Nanobody mutations against very short patch repair endonuclease

The nanobody covers a mostly helical surface of very short patch repair endonuclease, where leucine, isoleucine and phenylalanine side chains form a hydrophobic patch bordered by charged and polar residues.

Target sequence: MSRVSQKHTEPEIIVRRFLFLNGFRYRINYKKLPGSPDIVLPKFKTVIFVHGCFWHGHKNCKLAKRPSTNTSYWYKKIDENIKRDKRKAKEINKLGWKILTIWQCQIQSKIKSEKRLSLLLKQLREYSNKVKAYEKI

Starting nanobody: QWQLVESGGGLVQAGGSLRLSCTASGFTGSIPVWGWYRQTAGNEREWVAFILDSGSAYYADSVKGRFTISRDNAKNTVYLQMNSLKPEDTAVYYCAAGVESGGYEVHWGQGTPVTVSS

Computed backbone of the complex, before any changes:
Amino acid sequence: MSRVSQKHTEPEIIVRRFLFLNGFRYRINYKKLPGSPDIVLPKFKTVIFVHGCFWHGHKNCKLAKRPSTNTSYWYKKIDENIKRDKRKAKEINKLGWKILTIWQCQIQSKIKSEKRLSLLLKQLREYSNKVKAYEKI
Amino acid sequence: QWQLVESGGGLVQAGGSLRLSCTASGFTGSIPVWGWYRQTAGNEREWVAFILDSGSAYYADSVKGRFTISRDNAKNTVYLQMNSLKPEDTAVYYCAAGVESGGYEVHWGQGTPVTVSS
Repeated sequence: MSRVSQKHTEPEIIVRRFLFLNGFRYRINYKKLPGSPDIVLPKFKTVIFVHGCFWHGHKNCKLAKRPSTNTSYWYKKIDENIKRDKRKAKEINKLGWKILTIWQCQIQSKIKSEKRLSLLLKQLREYSNKVKAYEKI
Repeated sequence: QWQLVESGGGLVQAGGSLRLSCTASGFTGSIPVWGWYRQTAGNEREWVAFILDSGSAYYADSVKGRFTISRDNAKNTVYLQMNSLKPEDTAVYYCAAGVESGGYEVHWGQGTPVTVSS
């Protein structure tokens, strides 16, 4: 189905489906936070960015290889995105939220995707235990 | 009212194979994601594999290369082909369906025991 694809990339859909299947409630379009994070888990005060490697300039990544033509255009566009990503992260951190970044290459690679998704579960379950401990006190 | 109907478990020797199946009997909506999970005594249920409606499949490291998840959308069925089974694969296996039915819900099968003897 063809629409403006920048909001719902395949890696983003994979992560959301995985989270939901594992019982994590998430929000998209969460207006209480700046930066329009891809996935928000309010119970855990955690946001997840699912970055396309090309668009967000993933360092040392084959999928982020810049085109050999129109180099000044692409360097400028990608550099602007990188600066915006850093600014968004600072703003979200100042509000006390944890940030997890998942790269396209980590999900599209069969070898990497399993480790990254398993790590995601471990990270979220660790945060859940901390939240429950504070609520008891 | 619809339900998940699992089959295909049992006892098998190490190195053997089993094929699990799970059908969303009576369901008429969409199933964007299917998963297989397993649980051993005293442990939390762990994910084994999941598959999207696109056919893209993902596996836990412990089963990668040995297990294959697949789906038949016409039959509302998910499969888990388990090859080169090891005693550590012994568990109760659960199918899970992420469905869209007025909201996004996850439904679970009752579980299918799999025992791999050495």

Residues are numbered sequentially along each chain, not by an antibody scheme. Every structure and every effect on binding described here is computed, not measured.

At the start, the binder's CDR1 lies against target R17 and L21, CDR2 covers the area around target I14, F18 and L117, and CDR3 meets target F20 and L21. The binder's framework takes part too, notably through Y37 and W47.

If P32E were made in CDR1, binding would probably be severely compromised. Binder P32 rests against target R17, and although a glutamate might seem a natural partner for that arginine, the mutant cannot be placed reliably on the target. The proline's rigid ring may matter more, by holding the loop in shape.

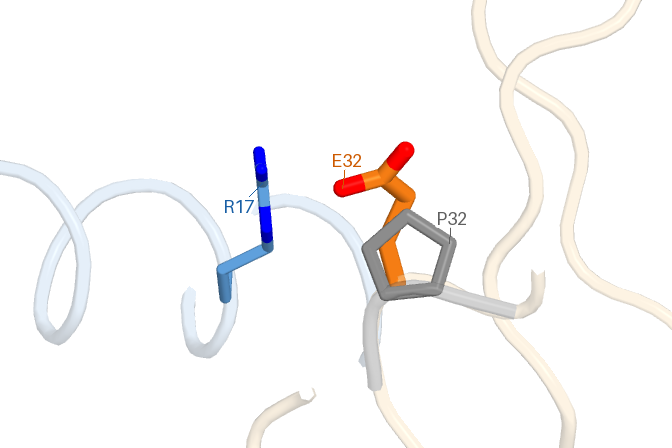
P32E overlaid on the earlier pose beside target R17, with the old side chain gray, the new one orange and target residues blue. Throughout, dashed lines are the polar contacts of just the one model drawn; the text follows the consensus of the predictions, so the two can differ.

Predicted binding under Y59R is improved. Binder Y59, in CDR2, only grazes target E114, whereas arginine lies against it and forms a salt bridge. Binder K64 loses its own bridge to E114, while binder W47 and Y58 gain contact with target L117. The long, positive side chain appears to suit this acidic edge and may settle its neighbors onto the hydrophobic patch. Y59R is carried forward.

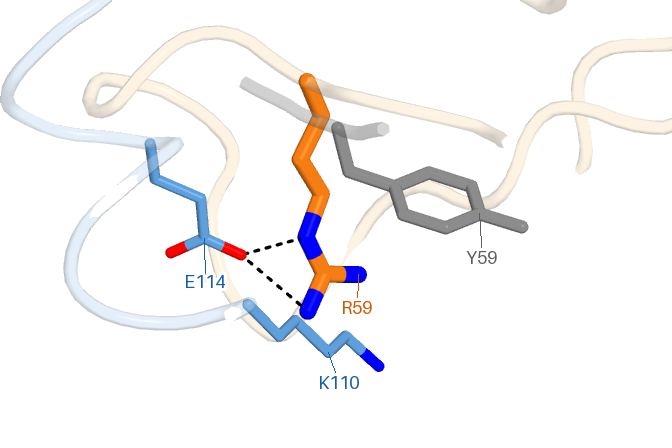
Y59R with target K110 and E114.

Carrying F50W, the nanobody is predicted to bind far more weakly than the best design so far. Binder F50, in CDR2, sits against target I14, F18 and L117, and with tryptophan there is no dependable bound arrangement. The larger double ring probably does not fit in the middle of the interface.

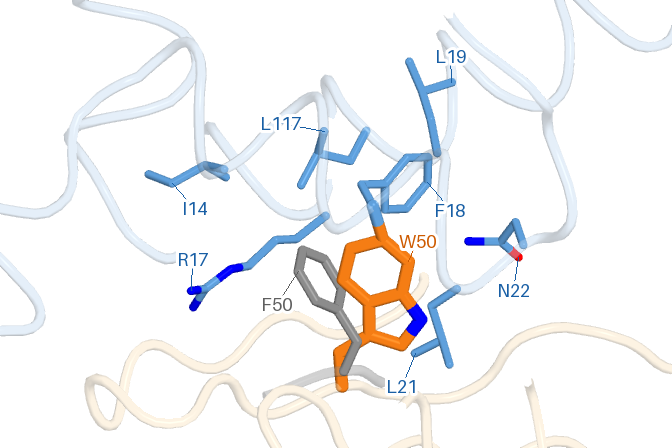
F50W among target I14, F18, L21 and L117.

Modelling suggests that G98A leaves affinity much lower than before. Binder G98, in CDR3, lies just within reach of target F20 and L21, yet adding a single methyl group leaves the binder's placement uncertain. Either space is very tight or the loop needs a backbone conformation that favors glycine.

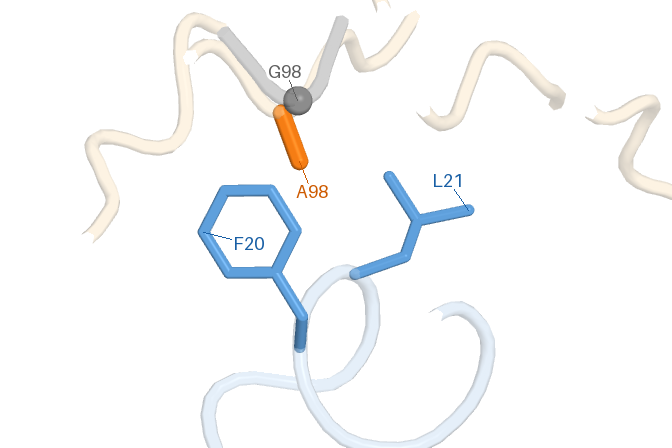
G98A overlaid on the earlier pose near target F20 and L21.

Introduced at the same position, G98M is a large predicted setback for binding. Flexible, nonpolar methionine could in principle mold itself to target F20 and L21, which glycine only skims, but no convincing complex emerges. Matching the hydrophobic surface seems not to make up for losing glycine.

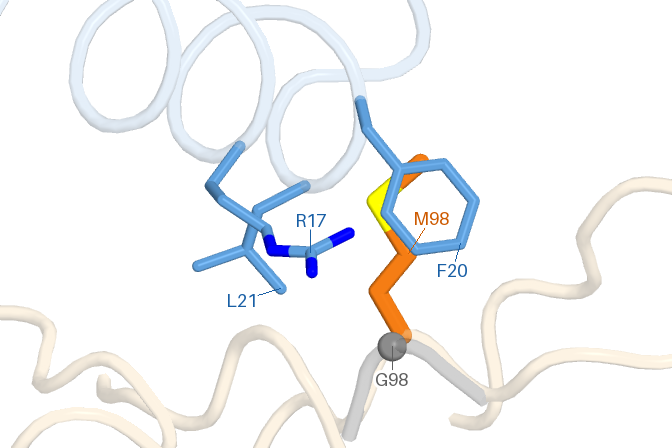
G98M on the earlier pose, with target R17, F20 and L21.

With G98R instead, binding would be expected to suffer badly. Glycine's light contact gives way to an unsettled interface. Arginine would bring a charge close to target F20 and L21 and the positive R17, though the uncharged replacements suggest that having a side chain at all is the main problem.

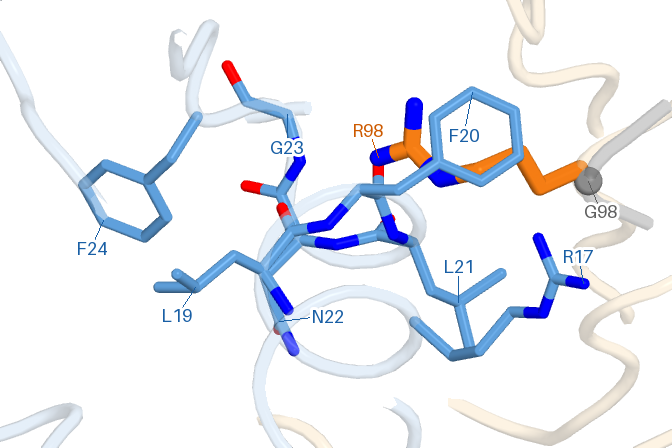
G98R on the earlier pose, with target residues including R17, F20, L21 and N22.

Computed binding under G98W is heavily impaired. Tryptophan offers a broad ring to target F20, but the mutant finds no trustworthy position on the target. Small, flexible, charged and aromatic replacements all fare poorly, which points to a need for glycine itself.

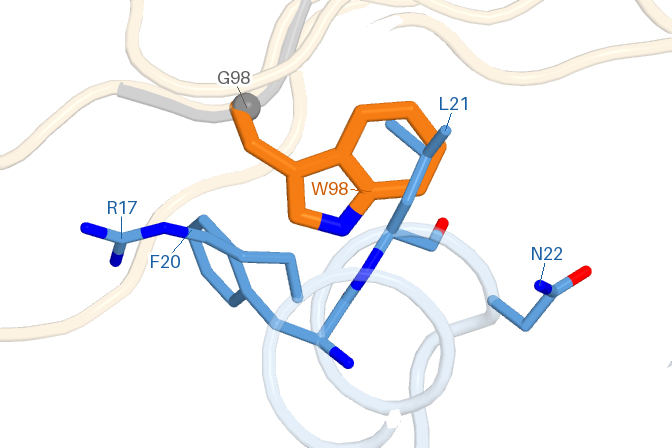
G98W superimposed on the earlier pose by target R17, F20, L21 and N22.

With E105F in CDR3, the nanobody is expected to be a much weaker binder than the best design so far. Binder E105 has only marginal contact with target F20, and phenylalanine yields no well-defined complex in which the rings could pair. So slight a contact does not explain the loss.

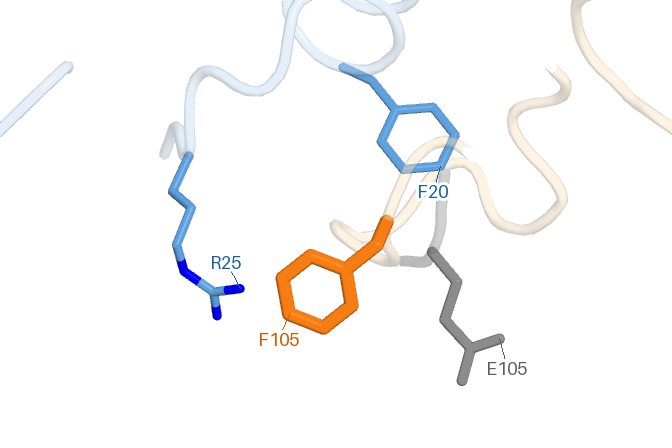
E105F on the earlier pose, near target F20 and R25.

The prediction for E100I puts affinity far lower than before. In this design, binder E100 in CDR3 just brushes target R17, and the isoleucine mutant has no clear binding position. An acidic side chain may help near that arginine even without close contact, a role isoleucine cannot fill.

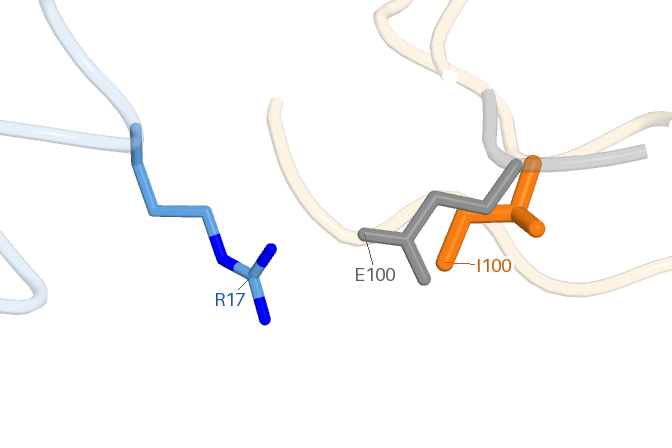
E100I overlaid on the earlier pose next to target R17.

Back in CDR1, P32Y is a major setback for modelled binding. Tyrosine can stack against arginine, but no reliable contact replaces the one between proline and target R17. Since an acid and an aromatic ring both do badly, proline's compact shape or backbone constraint is the likelier requirement.

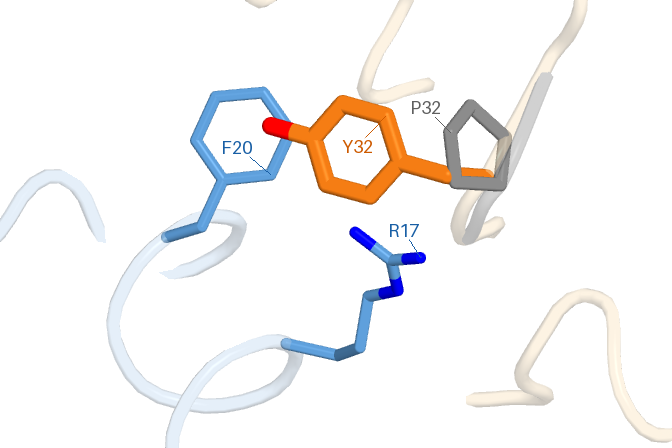
P32Y on the earlier pose, with target R17 and F20.

Making Y104V in CDR3 is predicted to weaken binding sharply. Binder Y104 leans on target F20, and with valine the way the chains meet becomes uncertain. A short, branched side chain probably lacks the reach and flat face needed to cover that phenylalanine.

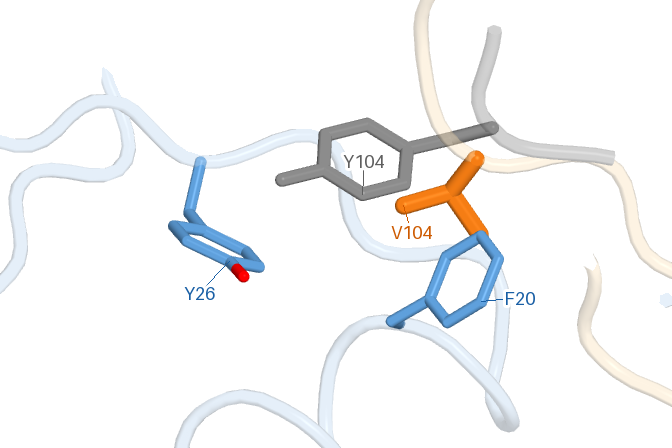
Y104V superimposed on the earlier pose near target F20 and Y26.

Binding under F50M is predicted to improve. Where phenylalanine contacts target I14, F18 and L117, methionine keeps F18, gives up the other two and reaches L21. A slimmer, flexible hydrophobic chain plausibly fits this central space better than a rigid ring. F50M joins Y59R in the best design so far.

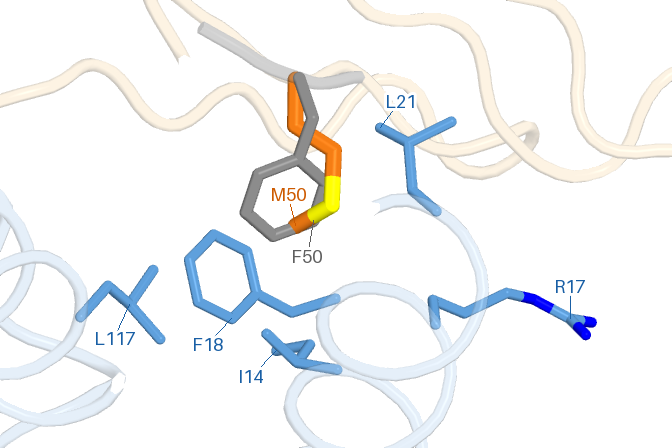
F50M among target I14, R17, F18, L21 and L117.

Carrying Y58Q, the nanobody is predicted to bind much less well than that double mutant. Binder Y58, in CDR2, spans target I14, S113 and L117, while glutamine leaves the complex poorly defined. Its polar amide is probably a poor substitute for a ring over I14 and L117, which binder position 50 no longer covers.

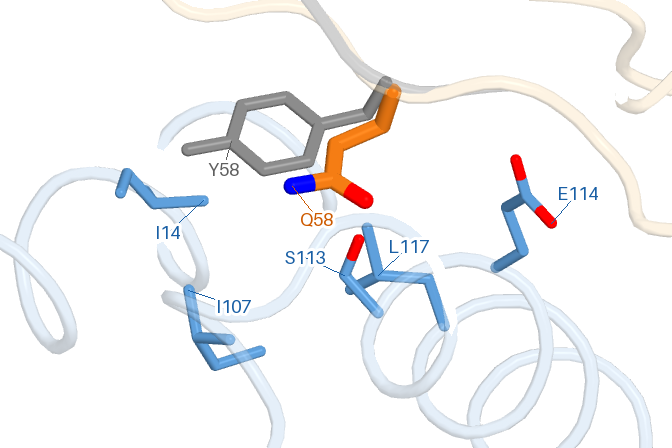
Y58Q on the earlier pose, with target I14, S113 and L117.

Modelling indicates that M50Y leaves affinity greatly reduced. Methionine's fit against target F18 and L21 is replaced by no credible arrangement. Phenylalanine is accommodated here in earlier designs, so the ring alone is unlikely to be the cause; tyrosine's hydroxyl adds length and polarity in what seems a snug, oily space.

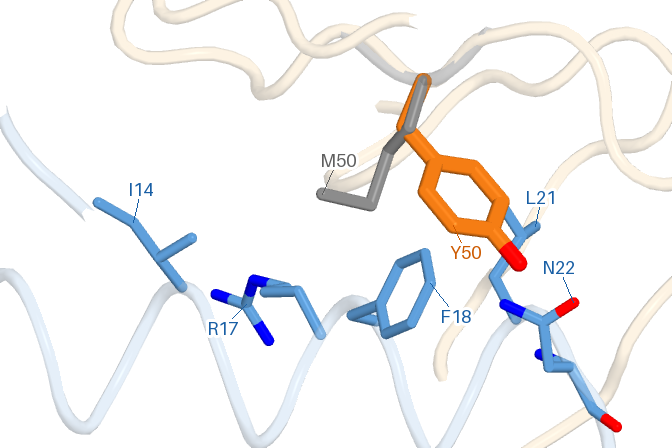
M50Y overlaid on the earlier pose by target I14, F18 and L21.

Restoring the original tyrosine with R59Y is a large setback for predicted binding. Tyrosine still lies against target E114 but cannot form arginine's salt bridge. A second bridge present in the best design so far, from binder E100 to target R17, also disappears. This supports the inference that charge pairing, beyond simple contact, makes R59 useful.

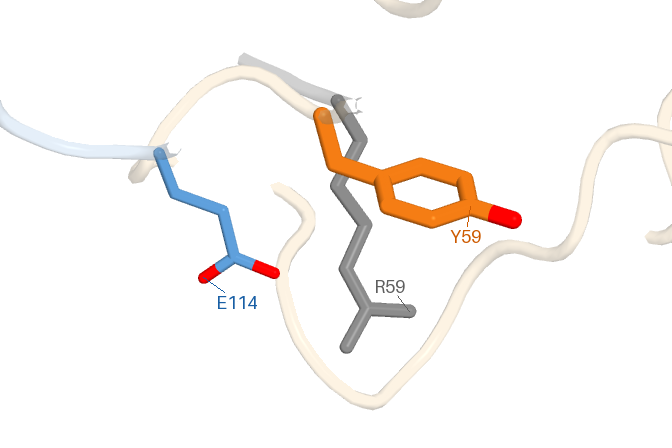
R59Y beside target E114.

If V33Y were made in CDR1, binding would be expected to fall steeply. In the best design so far, binder V33 nestles among target R17, F20 and L21, whereas the tyrosine mutant cannot be positioned with confidence. A site that suits valine is probably too small for the ring.

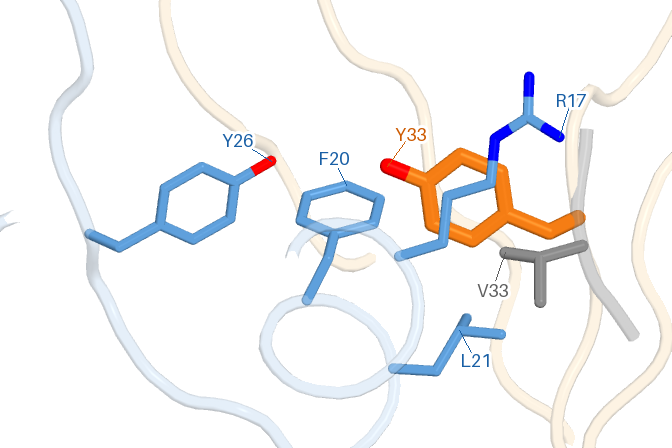
V33Y with target R17, F20, L21 and Y26.

Modelled binding under A96M is strongly impaired. Binder A96, at the base of CDR3, makes glancing contact with target L21. Methionine produces no dependable interface, suggesting that the apparent gap is too narrow for a long side chain.

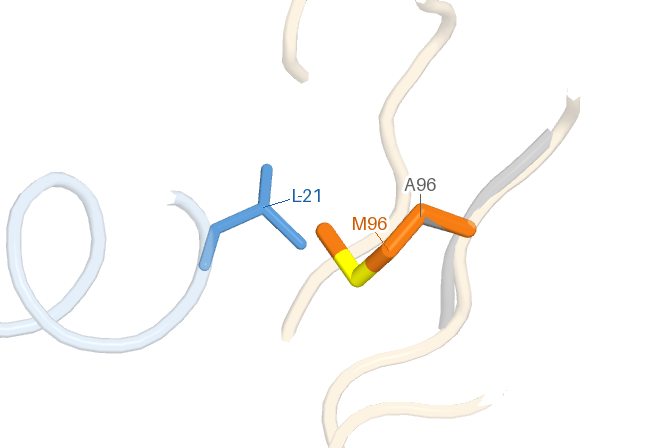
A96M on the earlier pose, next to target L21.

Introduced into CDR1, G35V is predicted to set binding back severely. Binder G35 also lies at the fringe of target L21, and valine leaves the bound arrangement unresolved. Its branched side chain may crowd that leucine or neighboring binder residues.

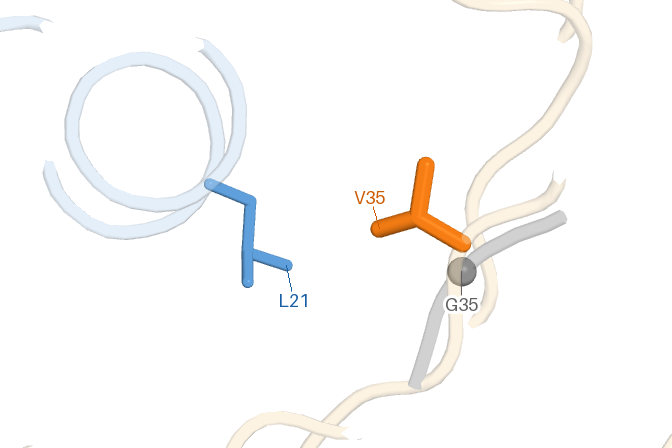
G35V beside target L21.

The best design overall is F50M+Y59R. It is predicted to bind far better than the starting nanobody, although confidence in its modelled interface is only moderate.

Final nanobody: QWQLVESGGGLVQAGGSLRLSCTASGFTGSIPVWGWYRQTAGNEREWVAMILDSGSAYRADSVKGRFTISRDNAKNTVYLQMNSLKPEDTAVYYCAAGVESGGYEVHWGQGTPVTVSS

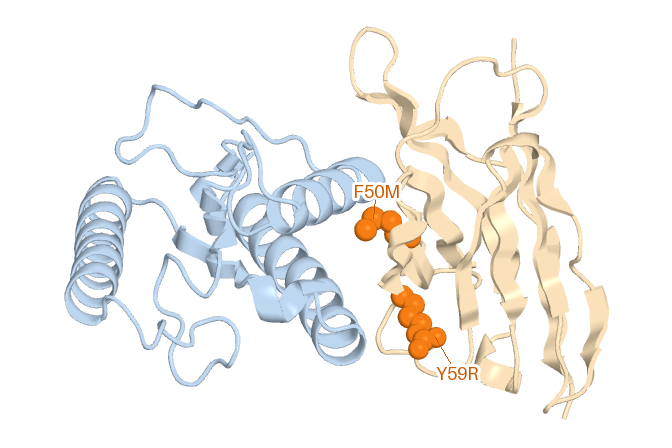
The whole final complex, with the target pale blue, the binder pale orange and the changed side chains M50 and R59 as orange spheres.

The predictions favor a binder that covers this target's hydrophobic patch closely without overfilling it. At the center, binder position 50 does best with methionine against target F18 and L21, tolerates phenylalanine, and fares badly with tyrosine or tryptophan. Aromatic side chains are favored on the flanks, with binder Y58 over target I14 and L117 and binder Y104 on target F20, while compact P32 and V33 suit the surface around target R17. Binder Y37, W47, L52 and V106 also carry the modelled interface, though no mutant tests them.

At the edges, the predictions favor complementary charges, pairing binder R59 with target E114 and binder E100 with target R17. They argue against hydrophobic replacements for binder E100 and E105, and against enlarging binder G35, A96 or G98. Around target L21, light contact appears not to mean spare room, and those three positions are best kept small.